# Antibody substitutions against a Marinomonas YqcC-like protein

The target is a YqcC-like domain-containing protein from Marinomonas.

Target sequence: MNTAYPMHSRLAELLINVEMVMREGGLWECEPPSEQAMQSNVPFCVDTMSFAQWLRYIMVEKFKVLIEHGAPLPKQCHVSPMAVEAFKEMDPTVLKNLVKRLDKIDQHLSSQTLSDNSVS

Starting antibody Fv, with heavy (H:) and light (L:) chains each numbered sequentially: VH: QVQLVQSGAEVKKPGASVKVSCKASGYTFLVYEIHWVRQAPGQGLEWMGYIHPRQGVSKYAQNFQDRVTMTRDTSISTAYMELSRLRSDDTAVYYCARYLYFRGSSYGLDYWGQGTTVTVSS VL: DIVMSQSPSSLSASVGDRVTITCKSSQSLYNWLININELAWYQQKPGKSPKLLIYWASSRASGVPDRFSGSGSGTDFTLTISSLQPEDFATYYCQQQYAAYTFGQGTKLEIK

A model of the two together, with the target as the first chain:
Amino acid sequence: MNTAYPMHSRLAELLINVEMVMREGGLWECEPPSEQAMQSNVPFCVDTMSFAQWLRYIMVEKFKVLIEHGAPLPKQCHVSPMAVEAFKEMDPTVLKNLVKRLDKIDQHLSSQTLSDNSVS
Amino acid sequence: QVQLVQSGAEVKKPGASVKVSCKASGYTFLVYEIHWVRQAPGQGLEWMGYIHPRQGVSKYAQNFQDRVTMTRDTSISTAYMELSRLRSDDTAVYYCARYLYFRGSSYGLDYWGQGTTVTVSS
Amino acid sequence: DIVMSQSPSSLSASVGDRVTITCKSSQSLYNWLININELAWYQQKPGKSPKLLIYWASSRASGVPDRFSGSGSGTDFTLTISSLQPEDFATYYCQQQYAAYTFGQGTKLEIK
């Protein structure tokens, strides 16, 4: 409930909402990327996996690790615009719901002040 | 094809406010942040802040936090920057610029407005 | 806030020269989520708006000649122009995009 890392606690809530919307839209049920695909050093792994795979198996998992360890969060996040382009052909209602949740993550991380989340 | 067209030059007295507009065309306005950057005569670039057009959420540089307001009107694809309590050292060219972060495109301030000269003189 | 320091503040060079400009940040610009350094380089000619050259420390923006290259990671970054052309005489700015969007103070590149 009350934690030493309120930014991390809020992020955990936002990640749950992303998972829920992805499940409702049929995006959560994607296969894990191959071991080699996971090693891409291209942003969003756009060369080796789908954006749904990146969201579930890269973004969500990396944020969970940070939350579990109270580690520094990225001070910027621009995942929502990537979703708009990657999913431009999907059901507009599903896309709109997902984008709203990713916007909240982007806004949450990008609204951080440097002093509030500094790692010492 | 991407264009950011800014409002014309302004001359203001100390203590006044100025509101600069930035009309976007040639892309999906709602998706990309609009940043504001100023440049005093003979000086470097100074980042002032941005607005996220879809949500209307803004973030400001610390030294402008209490004097700047960034807004937008999504119906006309236009962003605004208003700076209040003007001082002579606010004399500068004010730019708007789009922040792009889409695959296959540049990630940074890739298209800039032509700049708006604001002169603050007593 | 992240402080960005460029060096040199100005330099003179001749057409055909190789030029190196450095930029240091007060803290790491590495975004581990997407595995990039959030550093951009801009070129500005007098009376003109800035032009994006390099994003993510080392990726060239569209239409930027391959004589421009960026390198570095973490806190130390370099812009290199491998063979100066007459149109390259300008002021160059780095910008961190990790936490806010702070510019360096600029490096003026002049013809010798």

All structures and binding effects described here are inferred by computation, and none has been measured.

## CDR-L3 and CDR-H2

The first candidate, L:Q97E in CDR-L3, is predicted to improve binding. Both glutamine and glutamate make a backbone hydrogen bond with target Gln76, so the substitution adds a negative charge while preserving that contact and the side chain's length. The pose shifts, and H:Val31 loses its packing on target Pro81 while H:Glu33 loses its hydrogen bond to target His78. These contacts do not explain the gain. The candidate becomes the parent, the design on which further substitutions are made and against which they are judged.

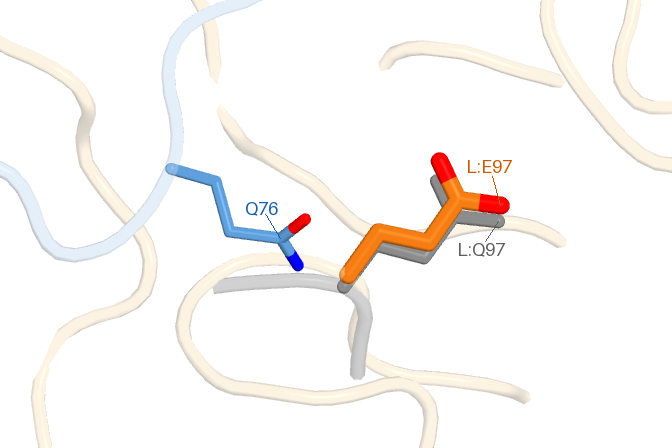
L:Q97E beside target Gln76, with the old side chain in gray, the new one in orange and the target in blue. Here and below, any dashes link polar atoms that lie close in one sampled model; the discussion ignores those that don't recur across predictions.

At the same position, L:E97N ranks far worse than the parent. Where L:Glu97 has its backbone bond with target Gln76, the asparagine variant gives no reliable complex to inspect. Glutamine is also neutral and does support a complex, so the shorter side chain is a likelier culprit than loss of charge alone. L:Glu97 stays.

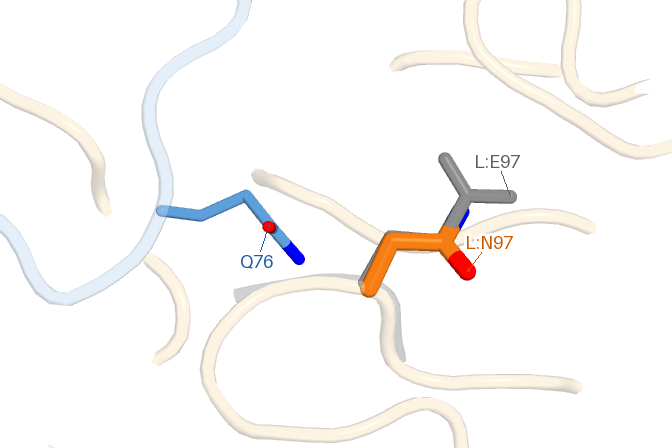
L:E97N shown with target Gln76.

In CDR-H2, H:Q55N is predicted to destabilize the complex severely. The parent's glutamine packs against and hydrogen-bonds to target Asp103 and Gln107, which lie one helical turn apart. Asparagine offers the same amide on an arm one methylene shorter, plausibly too short to bridge them, although its placement is too uncertain to check. The parent keeps glutamine.

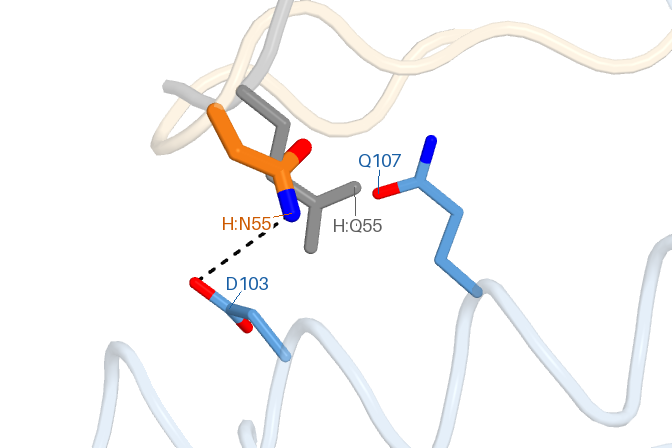
H:Q55N with target Asp103 and Gln107.

Back in CDR-L3, L:T102V is predicted to be tolerated, ranking about level with the parent. Threonine rests against target Val119, near the C-terminus. Valine, similar in shape but lacking the hydroxyl, has no persistent target contact, while L:Trp32 picks up packing on target Val65. Either the lost contact matters little or the new one offsets it. The substitution is not carried forward.

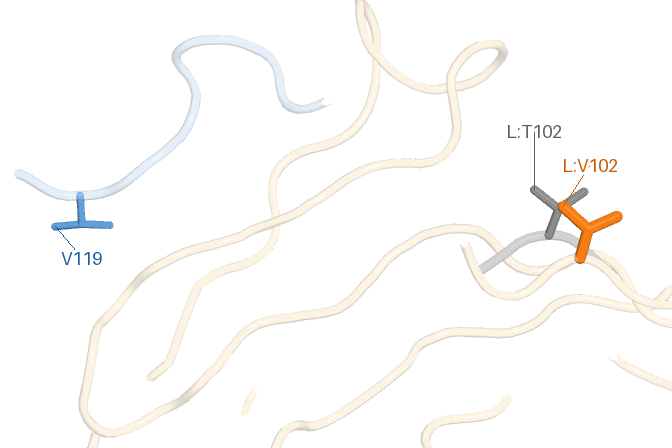
L:T102V and target Val119.

Next door, L:Y101R is predicted to be highly damaging. L:Tyr101 hydrogen-bonds to both Gln76 and His78 in a target loop, and with arginine no dependable binding pose emerges. Arginine can donate hydrogen bonds, but it is flexible and charged, and it probably cannot replace a hydroxyl held in place by a rigid ring. Tyrosine is retained.

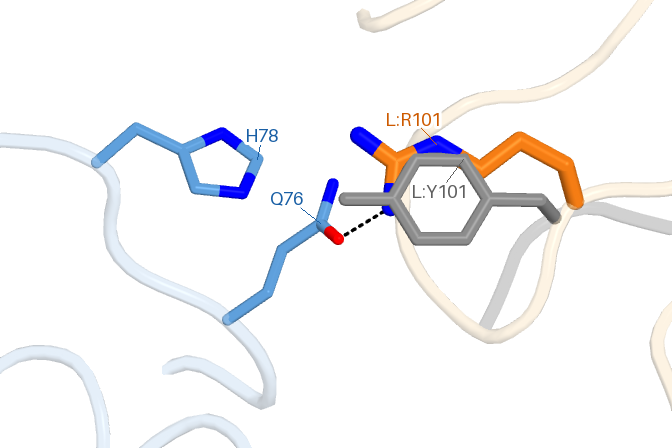
L:Y101R with target Gln76 and His78.

## CDR-L1, CDR-H3 and CDR-L2

The CDR-L1 substitution L:I34W ranks far worse. In the parent, isoleucine lies against target Phe44 and Trp54, an aliphatic side chain meeting an aromatic patch. Tryptophan is also hydrophobic but much larger, so crowding is a reasonable inference. There is no trustworthy pose to confirm a clash, and the candidate is dropped.

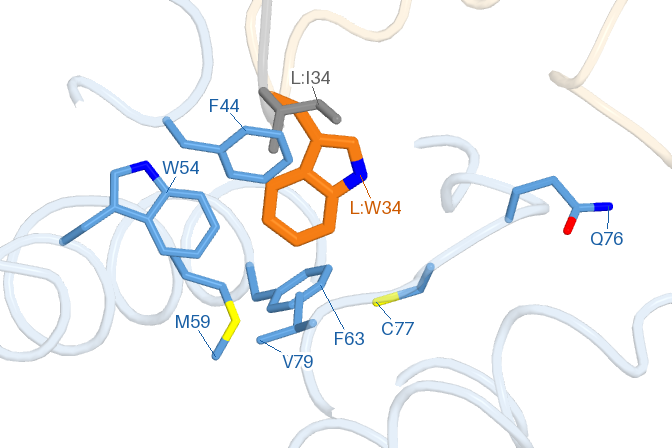
L:I34W among target residues including Phe44, Trp54, Met59 and Phe63.

In CDR-H3, H:Y101N is predicted to impair binding sharply. This heavy-chain tyrosine packs against target His78 and Pro81, whereas the asparagine variant cannot be placed on the target with confidence. Lost ring packing is a tempting explanation, but one substitution cannot separate the cost of removing tyrosine from the cost of introducing asparagine. The parent is unchanged.

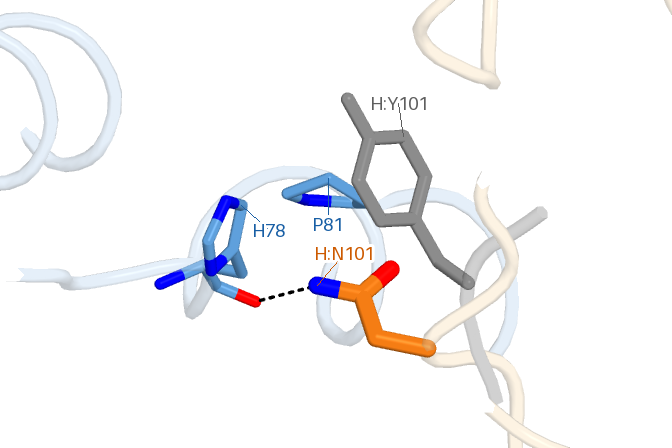
H:Y101N with target His78 and Pro81.

Returning to CDR-L1, L:I34V ranks worse. Valine still touches target Phe44 and Trp54, and new packing appears elsewhere, between H:Trp47 and target Leu114 and between L:Ala99 and target Thr113. With one carbon fewer, valine probably fills the aromatic patch less completely despite having the same partners. Together with the tryptophan result, this suggests a narrow size preference, and L:Ile34 stays.

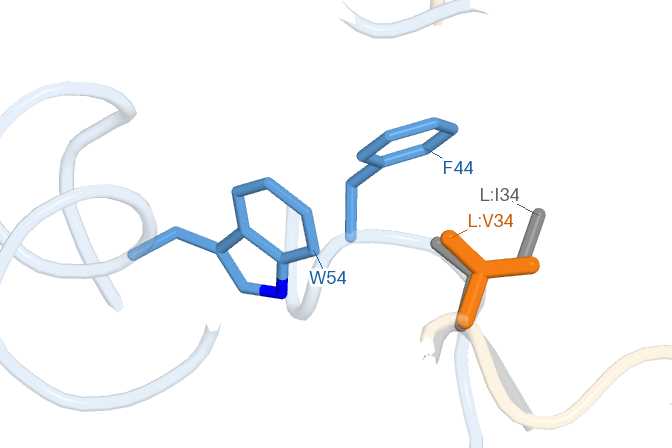
L:I34V beside target Phe44 and Trp54.

In CDR-L2, L:W56I is predicted to stabilize the complex. Tryptophan packs against target Pro43, which isoleucine only grazes in this model, so the local contact hardly accounts for the result. The additions lie elsewhere: H:Trp47 meets target Leu114, H:Tyr60 forms a backbone-to-backbone hydrogen bond with target Ser115, and L:Asn35 bonds to the backbone of target Ser40. Removing a bulky ring may let both antibody chains settle more comfortably on the target. This candidate, L:Q97E+L:W56I, becomes the parent.

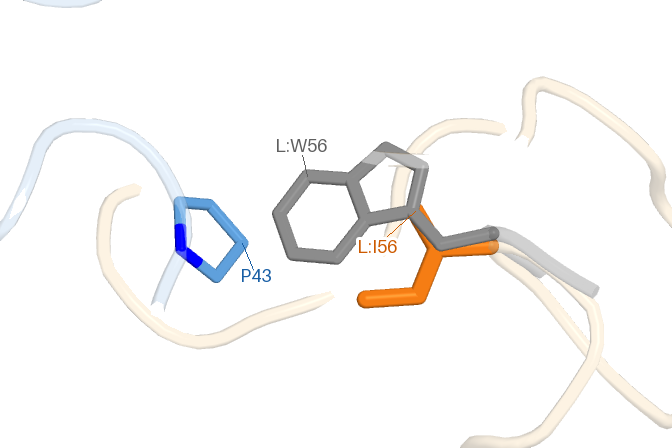
L:W56I next to target Pro43.

## CDR-H3 and CDR-H2

H:R103P, in CDR-H3, ranks about the same as the parent. Arginine packs against target Glu85, while proline contacts the nonpolar target residues Pro43, Phe44, Val46 and Met82. Those suit its hydrocarbon ring, but H:Lys59 also loses its salt bridge to target Asp116. The gains and losses may cancel, a reminder that a residue with more neighbors does not necessarily make a better design. Arginine remains.

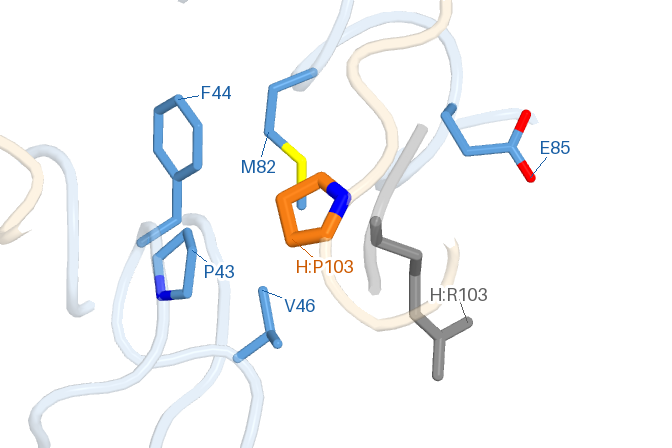
H:R103P with target Pro43, Phe44, Val46, Met82 and Glu85.

In the same loop, H:Y99Q is predicted to destabilize the complex greatly. The parent's tyrosine lies against target His78, where an aromatic ring can offer the imidazole a broad, flat surface. A flexible amide probably replaces that surface poorly, though this candidate yields no credible pose to examine. It is set aside.

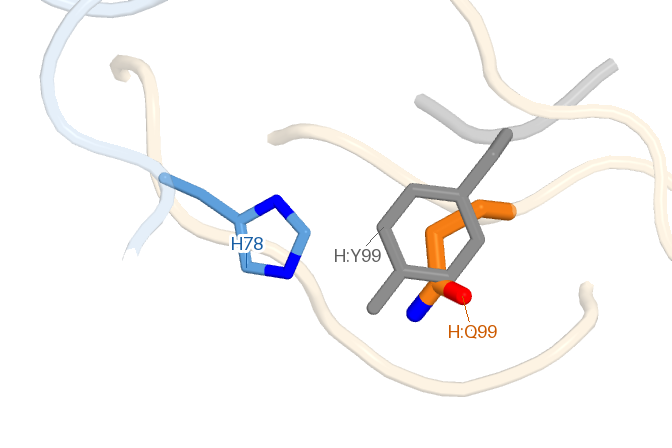
H:Y99Q shown with target His78.

The CDR-H2 candidate H:Q55K is predicted to impair binding. Lysine keeps the packing on target Asp103 and forms a salt bridge with it, but gives up glutamine's hydrogen bonds to target Asp103 and Gln107. Elsewhere, H:Lys59 gains a hydrogen bond to target Ser110, and H:Tyr60 loses its backbone bond with target Ser115. Taken with the asparagine result, this suggests that an amide long enough to engage both helix residues is worth more than a complementary charge for one. H:Gln55 is kept.

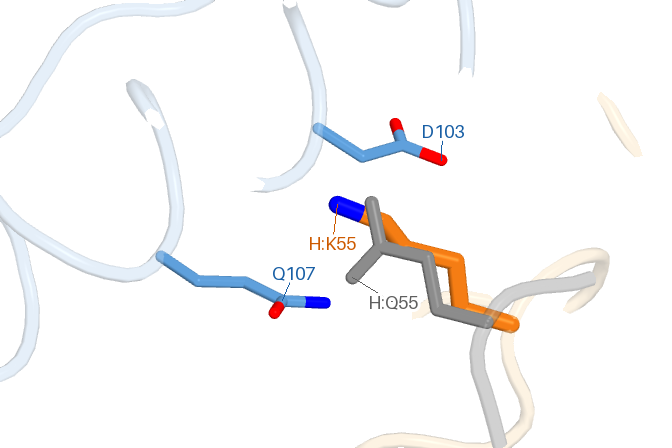
H:Q55K beside target Asp103 and Gln107.

Revisiting CDR-H3, H:Y99N ranks far worse. Asparagine loses tyrosine's packing on target His78 and finds no lasting partner, and the pose shifts. New contacts form with target Gln107 and the backbones of target Ser110 and Met82, but H:Trp47 and H:Lys59 both leave target Leu114, and H:Gln55 loses its bond to target Gln107. Since both amides fare badly here, the ring of H:Tyr99 may help set the heavy chain's orientation. It stays in the parent.

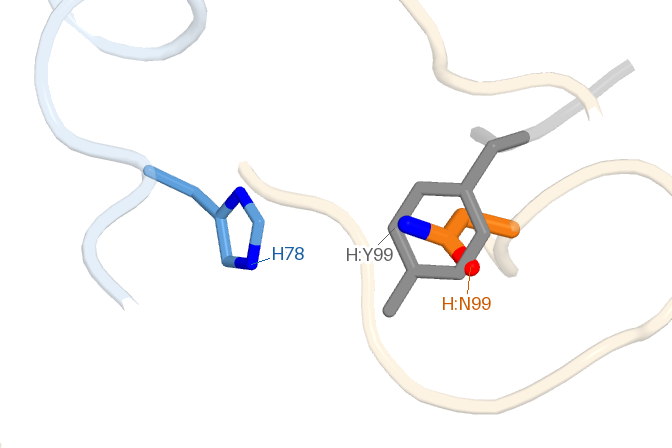
H:Y99N and target His78.

## The CDR-L1 and CDR-H3 contact patches

In CDR-L1, L:L33I is predicted to be advantageous. Leucine and isoleucine both contact target Trp54, Lys62, Phe63, Pro74 and Cys77, but isoleucine exchanges target Met59 for Leu66. The two side chains have the same size and differ in where they branch, so the gain probably reflects a better shape match to this largely hydrophobic surface. The substitution joins the parent.

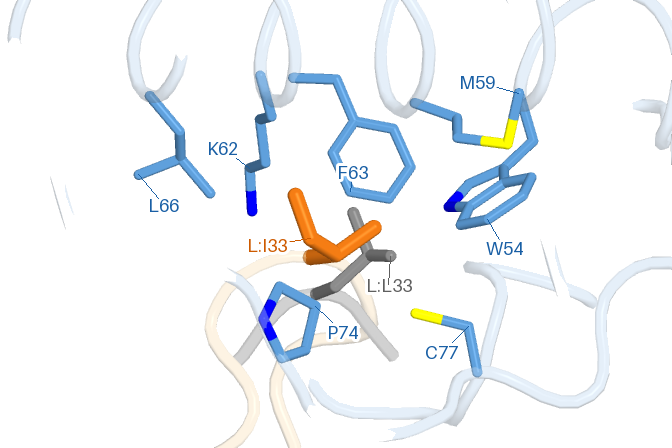
L:L33I among target Trp54, Met59, Lys62, Phe63, Leu66, Pro74 and Cys77.

In CDR-H3, H:Y101D is predicted to be tolerated, with essentially no change in rank. Tyrosine's packing on target His78 and Pro81 disappears, aspartate makes no consistent target contact, and H:Gln55 loses its hydrogen bond to target Gln107. The ring therefore appears dispensable, and its loss alone cannot account for the H:Y101N result. The contacts do not explain why aspartate and asparagine differ so much. The parent keeps tyrosine.

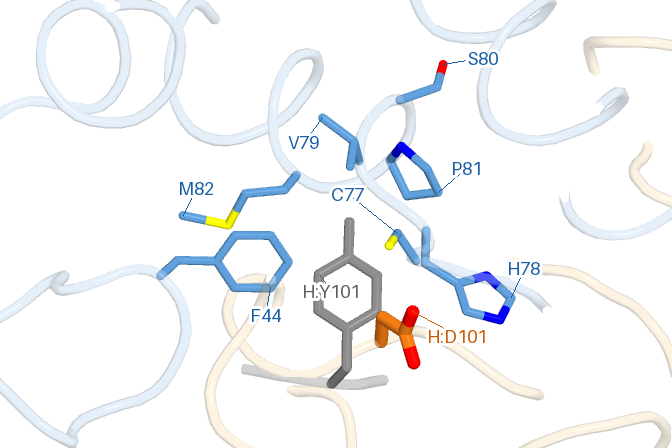
H:Y101D with target residues including Phe44, His78, Pro81 and Met82.

## The whole interface

The best design overall is L:Q97E+L:W56I+L:L33I. It ranks far better than the start, and its interface is predicted with confidence.

Final sequence: VH: QVQLVQSGAEVKKPGASVKVSCKASGYTFLVYEIHWVRQAPGQGLEWMGYIHPRQGVSKYAQNFQDRVTMTRDTSISTAYMELSRLRSDDTAVYYCARYLYFRGSSYGLDYWGQGTTVTVSS VL: DIVMSQSPSSLSASVGDRVTITCKSSQSLYNWIININELAWYQQKPGKSPKLLIYIASSRASGVPDRFSGSGSGTDFTLTISSLQPEDFATYYCQQEYAAYTFGQGTKLEIK

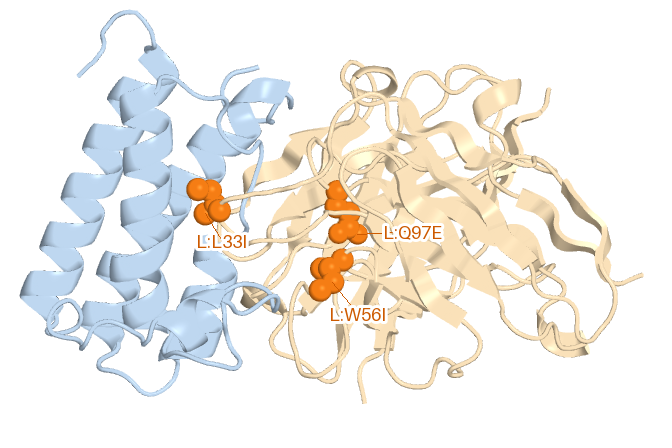
The final complex, with the target in pale blue, the binder in pale orange and the side chains that differ from the start as orange spheres.

On the hydrophobic surface around target Phe44, Trp54 and Phe63, the predictions favor closely fitted aliphatic side chains. Isoleucine is preferred to leucine at L:33, and to both valine and tryptophan at L:34. Beside target Pro43, isoleucine at L:56 ranks above the bulkier tryptophan.

At the target loop containing Gln76 and His78, they favor L:Tyr101 for hydrogen bonding and H:Tyr99 for ring packing, with glutamate the best residue tried at L:97. On the target helix carrying Asp103 and Gln107, they favor the long amide of H:Gln55, next to the salt bridge between H:Arg54 and target Asp103. Heavy-chain contacts with the target's tail, from Leu114 to Asn117, extend the modelled interface, though no substitution tests them directly.

The predictions argue against shortening L:97 or H:55 to asparagine, placing lysine at H:55 or arginine at L:101, resizing L:Ile34, or replacing H:Tyr99 with an amide. They leave room for valine at L:102, proline at H:103 and aspartate, though not asparagine, at H:101, but none of these brings a predicted gain.